The target is an AMED_5909 family protein from Amycolatopsis.

Target sequence: MVVKSYREAATLADAREAVFVLRPERDAALSVWVEFHRANAAMYERVAELDERHHWEALYWVGYEMRQVEKLTQKPEWKSGYGDAR

Starting minibinder sequence: NPEPEYDLSPETRERLRSALRSGGVPKASSKMPPFSKETLLPMLDEYDEALEEGEEPNPFIARAIAYYAAANLGEFEELLQ

Structure prediction before any mutation:
């Protein structure tokens, strides 16, 4: 199965598939997770303009991904410089 | 900051989750963007997770759940007016 990259995703379905395939391992460093969610948000923002039928749904996913970034970057280990400081 | 609009009981959330899993295209309200079940089911999960963490759920998600419960379960029907 060929999975479209973040930049190649043109529909909400493409975007969901990319997120599923590119999801980090559960134990990945906090910085990896933050970057993942930021990249997802940027992708969904582009997809919202490309997939007019799913415009509002894609915008919901932008908000979701940014909420994850906020949650992770409020953790003490993030504020001390690295999310996996141990 | 939005006013609490509805009491989204565990029973209501379970009924909506069940309807979404077994149904086709969810019925949408004119007051809420049309969302697929592939988005609504994670919305319910996010709501549940906030409660499990002792936090207040996202108000937009709470409103979306209420509108979809109104349209699909016959609860909160005043929202459809």
């Amino acid at each position: 199965m060929v999975v479209k990259s973040y930049r190649e995703a043109a529909t909400l379905a493409d975007a969901r598939e990319a997120v599923f395939v590119l999801r980090p391992e559960r134990d990945a460093a906090l910085s990896v997770w933050v970057e993942f969610h930021r990249a997802n948000a940027a992708m969904y923002e582009r997809v919202a303009e490309l997939d007019e039928r799913h415009h509002w749904e894609a915008l919901y996913w932008v908000g979701y991904e940014m909420r994850q970034v906020e949650k992770l970057t409020q953790k003490p280990e993030w504020k001390s410089g690295y999310g996996d400081a141990r | 900051n939005p006013e609490p609009e509805y009491d989204l009981s565990p029973e209501t959330r379970e009924r909506l989750r069940s309807a979404l899993r077994s149904g086709g295209v969810p019925k949408a309200s004119s007051k809420m963007p049309p969302f697929s079940k592939e988005t609504l089911l994670p919305m319910l999960d996010e709501y549940d997770e906030a409660l499990e963490e002792g936090e207040e759920p996202n108000p937009f998600i709470a409103r979306a759940i209420a509108y979809y419960a109104a349209a699909n379960l016959g609860e909160f029907e005043e929202l459809l007016q």

All structures and effects described here come from computational predictions of the binding interface, not from measurements.

The first step makes T39F and I61V, and the pair is predicted to bind far worse than the starting design. The binder's Thr39 hydrogen-bonds to the target's Arg16, Glu57 and Trp61, while its Ile61 rests against the target's Tyr60. Phenylalanine adds bulk without a hydroxyl, and valine shortens the reach. Either could explain why the model finds no reliable binding arrangement.

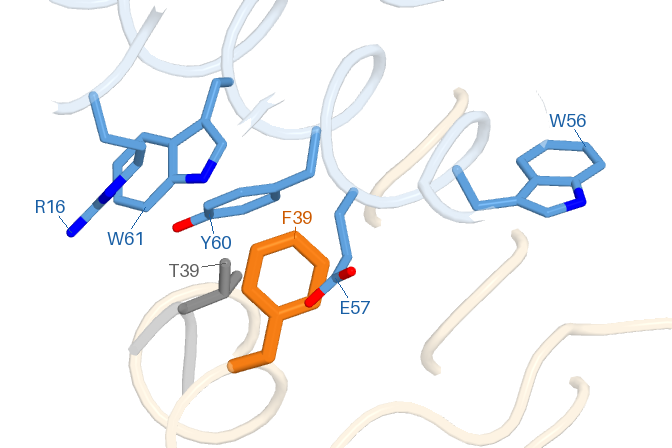
T39F beside the target's Arg16, Glu57, Tyr60 and Trp61, with the old side chain gray, the new one orange and target residues blue. The close-ups each come from a single predicted structure, whose polar contacts are dashed; some don't hold up in repeat predictions, and the text doesn't count them.

With N58P, predicted affinity is higher. This binder loop position only grazes the target's Arg67 before and after, but the binder's Phe60 now lies against that arginine. Proline restricts the backbone and may help position the neighbouring third helix. This design becomes the template on which further mutations are made.

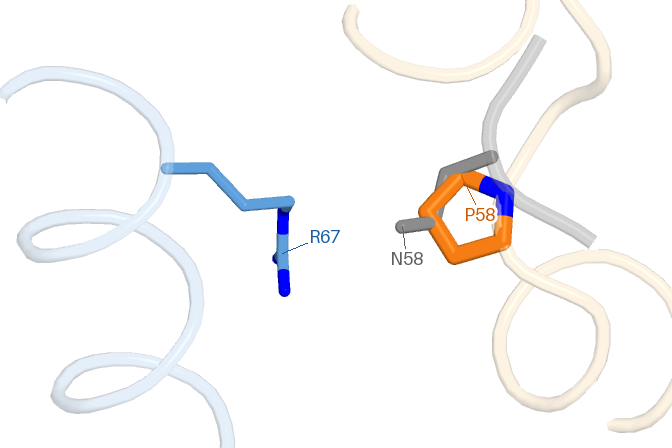
N58P beside the target's Arg67.

Together, E38Q and E46Q are predicted to destabilize the complex greatly. In the binder's second helix, Gln38 gains contact with the target's Arg16. Gln46 keeps the hydrogen bond to the target's Tyr60 but loses the salt bridge to Arg67 and the contact with Tyr64. The binder's Phe60 also disengages. The lost charge pair is a plausible cause, though the mutations are not separated.

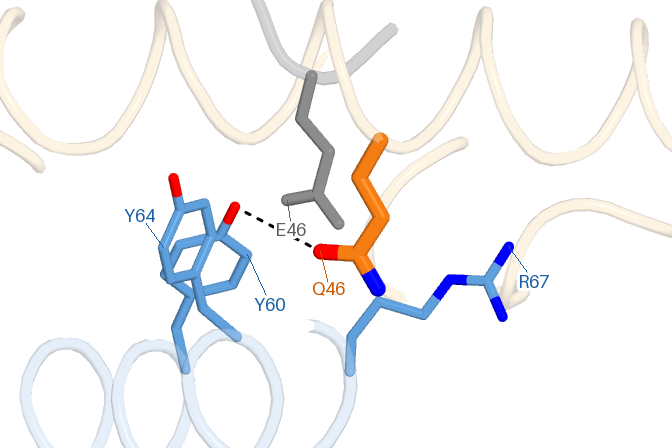
E46Q with the target's Tyr60, Tyr64 and Arg67.

F60M leaves predicted binding about the same. The binder's Phe60 lies against the target's Tyr60 and Arg67, whereas methionine makes no lasting contact, so the ring seems dispensable. The template keeps phenylalanine.

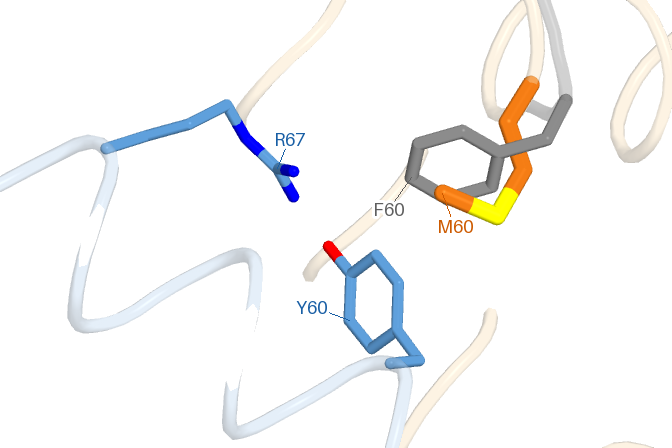
F60M near the target's Tyr60 and Arg67.

E46Y makes the design far less likely to bind, by the model. The binder's Glu46 accepts a hydrogen bond from the target's Tyr60, leans on Tyr64 and pairs with Arg67. Tyrosine can hydrogen-bond but is bulky and uncharged, and no dependable complex emerges. This single mutation suggests that the glutamate is an anchor.

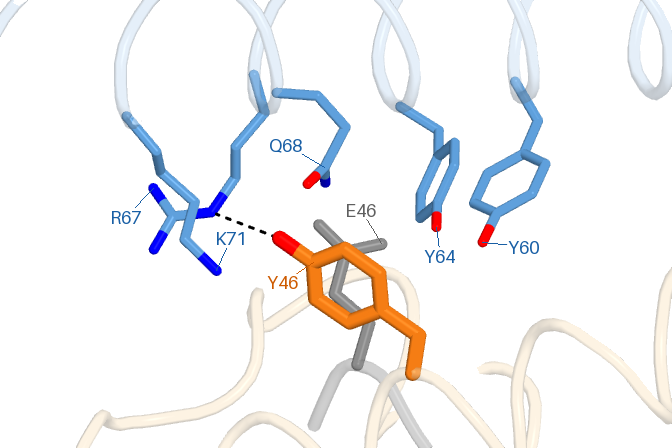
E46Y among the target's Tyr60, Tyr64, Arg67, Gln68 and Lys71.

The predicted effect of E46P is strongly negative, with the binder's placement again uncertain. Proline offers nothing in place of the glutamate's bonds to the target's Tyr60 and Arg67. Lacking a backbone NH, it may also distort the second helix.

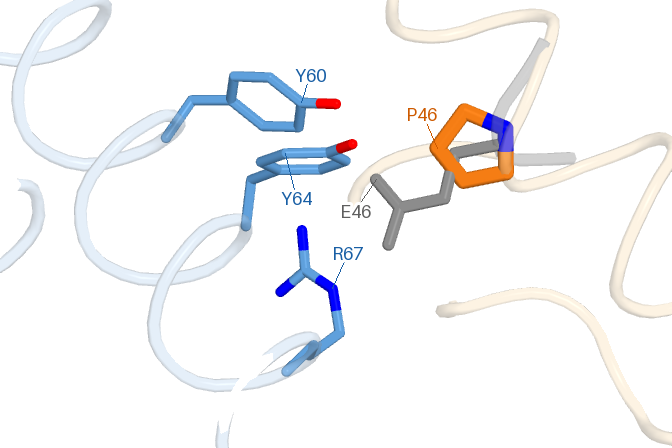
E46P laid onto the earlier design's pose, with the target's Tyr60, Tyr64 and Arg67.

Combining P33Y with E46G is predicted to bind much worse. Tyrosine replaces a compact binder loop residue that touches the target's Trp56, and glycine removes the side chain that reaches Arg67. The model cannot settle on a complex. Losing Glu46 could be enough, so this says little about Tyr33.

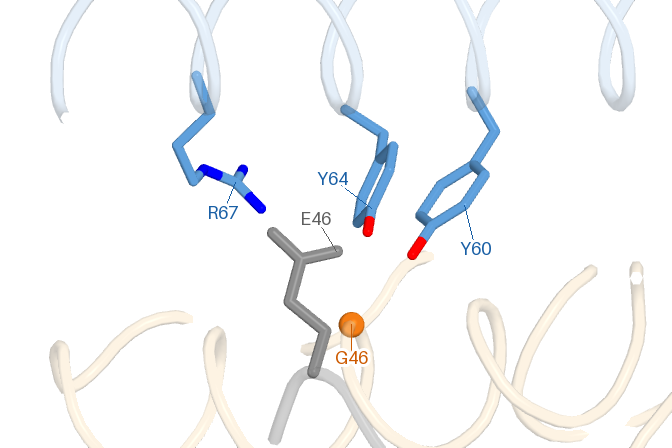
E46G with the target's Tyr60, Tyr64 and Arg67.

P42M is predicted to stabilize the complex. The binder's Pro42, in the second helix, touches only the target's Trp61, while methionine extends across Tyr60, Trp61 and Tyr64. A long, flexible, nonpolar side chain probably fits this aromatic patch well, and removing proline may also help the helix. Met42 joins the template.

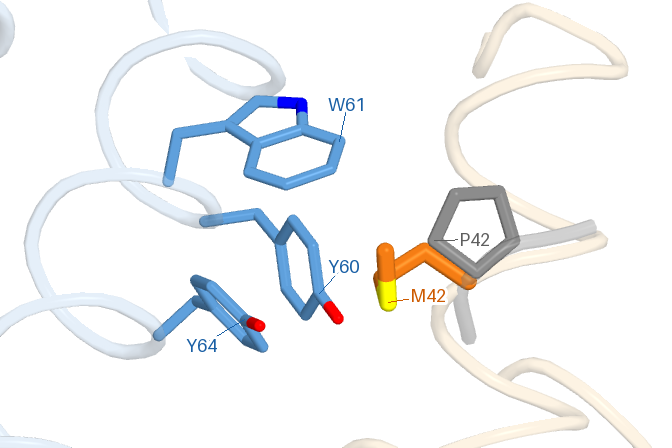
P42M with the target's Tyr60, Trp61 and Tyr64.

After P33A, predicted affinity is essentially unchanged. Alanine keeps the binder loop's contact with the target's Trp56, and the binder's Phe35 now touches that ring too. A small nonpolar side chain appears sufficient, but with no clear gain the template retains Pro33.

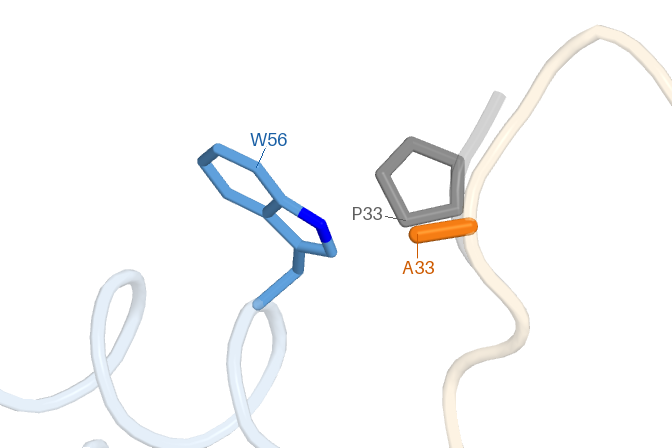
P33A beside the target's Trp56.

The next step pairs N1S with F60M, and the predicted effect is positive. The binder's first residue has no stable target contact in either form. Met60 sits against the target's Tyr60 as Phe60 does, and the binder's Pro58 now rests on Arg67. F60M alone was neutral on an earlier template, so the credit cannot be assigned, and the contacts explain little. Both mutations are carried forward.

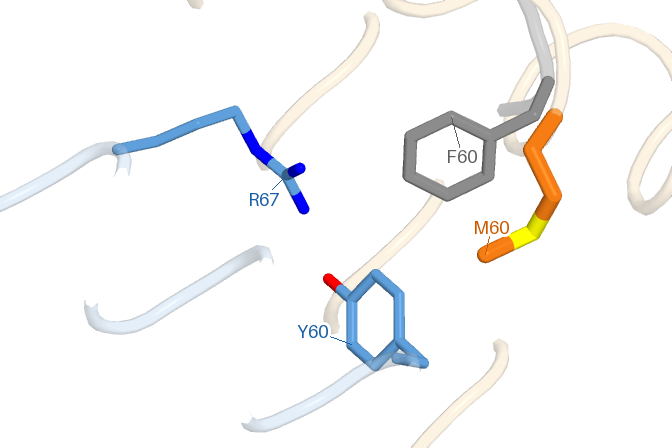
F60M with the target's Tyr60 and Arg67.

E49K with M60L gives much lower predicted affinity. The binder's Glu49, in the second helix, forms a salt bridge with the target's Lys71; lysine loses it and would be expected to repel that residue. Leu60 fails to hold the contact with the target's Tyr60, and the binder's Thr39 no longer nestles against Trp61. The charge reversal is a reasonable suspect, but is not tested alone.

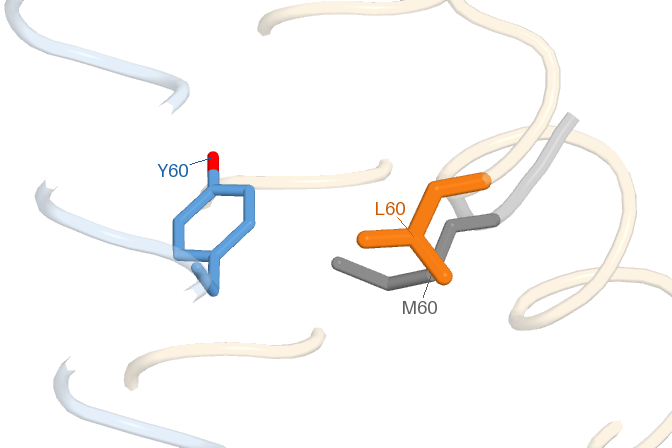
M60L near the target's Tyr60.

P4E makes no appreciable difference to predicted binding. Neither residue engages the target steadily from this loop near the binder's N-terminus, so the added charge seems to have no partner. The template stays as it is.

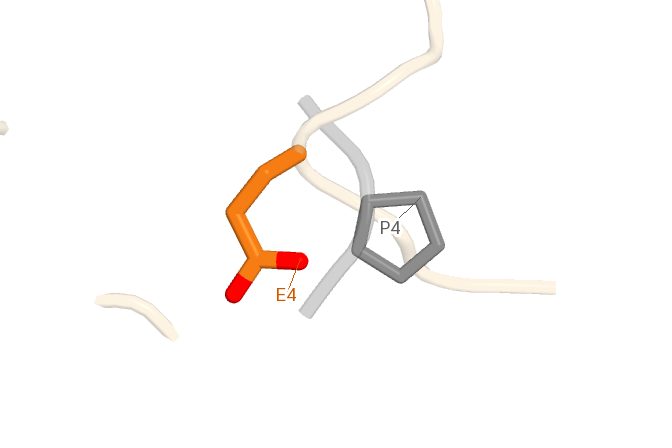
P4E, with no target residue close enough to be drawn.

A design carrying E46Q and I61Q is far less likely to bind, by the model, which gives no trustworthy arrangement. Gln46 lacks the charge that pairs with the target's Arg67, and Gln61 puts a polar amide where the binder's isoleucine meets the target's Tyr60. Their effects cannot be separated, but every variant lacking Glu46 has fared badly.

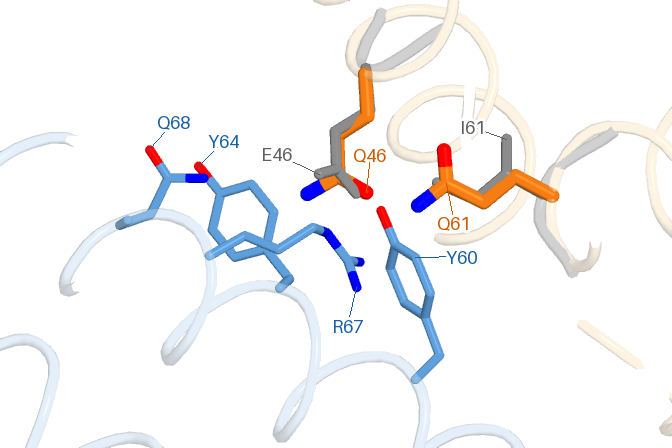
E46Q and I61Q laid onto the earlier design's pose, with the target's Tyr60, Tyr64, Arg67 and Gln68.

S36E plus P58A is predicted to destabilize the complex substantially. The binder's loop residue Ser36 hydrogen-bonds to the target's Glu57 through both side chain and backbone. Glutamate keeps the backbone bond and gains a salt bridge to the target's Arg16, but brings its negative charge close to Glu57. Meanwhile, Ala58 loses the proline's contact with the target's Arg67. Repulsion, a looser loop or both may outweigh the new salt bridge.

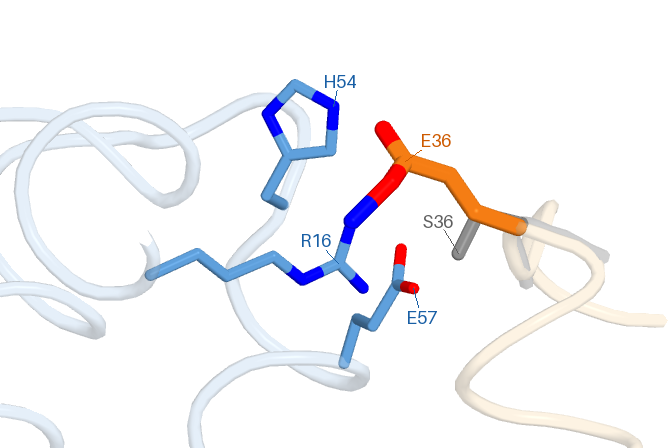
S36E with the target's Arg16, His54 and Glu57.

With S36K and T39Q, the design is predicted to bind far worse and has no well-defined position on the target. The binder's Ser36 and Thr39 both hydrogen-bond to the target's Glu57, and Thr39 also bonds to Trp61. Lysine might seem a good partner for Glu57, but both replacements are longer and may not fit where short hydroxyl side chains do.

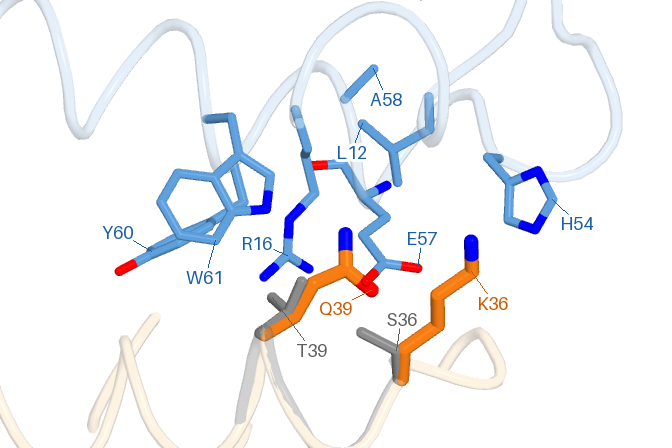
T39Q and S36K laid onto the earlier design's pose, with target residues including Arg16, Glu57, Tyr60 and Trp61.

For P34E with M43L, the predicted effect is sharply negative, and no convincing complex forms in the model. The binder's Pro34 only brushes the target's Glu57, so glutamate could bring repulsion as well as loop flexibility. The binder's Met43 lies against the target's Tyr60, where branched leucine may fit less well. Either mutation could be responsible.

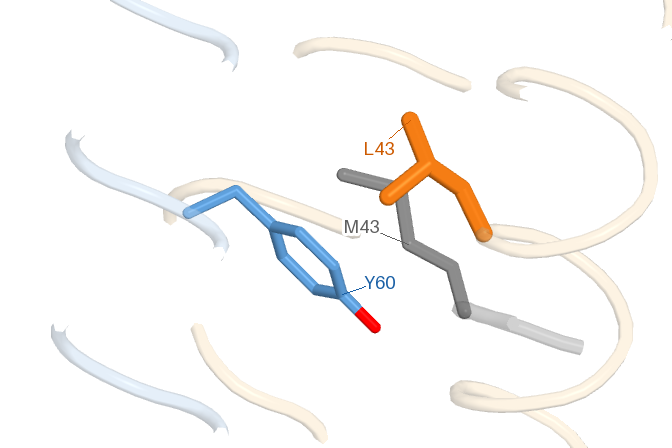
M43L beside the target's Tyr60.

The best design overall is the template carrying N1S, P42M, N58P and F60M. It is predicted to bind far better than the starting design, with a confidently modelled interface.

Final sequence: SPEPEYDLSPETRERLRSALRSGGVPKASSKMPPFSKETLLMMLDEYDEALEEGEEPPPMIARAIAYYAAANLGEFEELLQ

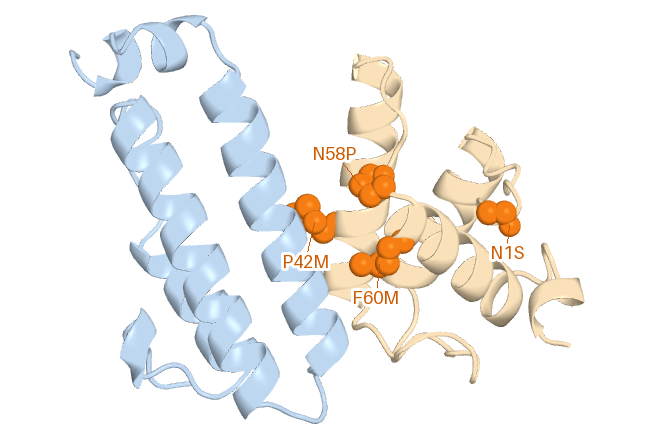
The final complex, with the target pale blue, the binder pale orange and side chains that differ from the start shown as orange spheres.

Against this target, the predictions favor a binder that covers the helical aromatic patch of Tyr60, Trp61 and Tyr64 and matches the charges on either side. Methionine at binder position 42 spans the patch, while the binder's Met43, Met60 and Ile61 gather around the target's Tyr60. On one side, the binder's Glu46 pairs with the target's Arg67, the best-supported requirement, and its Glu49 pairs with Lys71. On the other, short hydroxyl side chains at binder positions 36 and 39 hydrogen-bond to the target's Glu57, although replacements there were tested only alongside other mutations. Proline is favored at binder position 58, and either proline or alanine serves at 33, against the target's Trp56.

The predictions argue most clearly against replacing the binder's Glu46. More tentatively, they disfavor long or bulky side chains at binder positions 36 and 39, smaller or polar ones at 61, negative charge beside the target's Glu57 and positive charge facing its Lys71.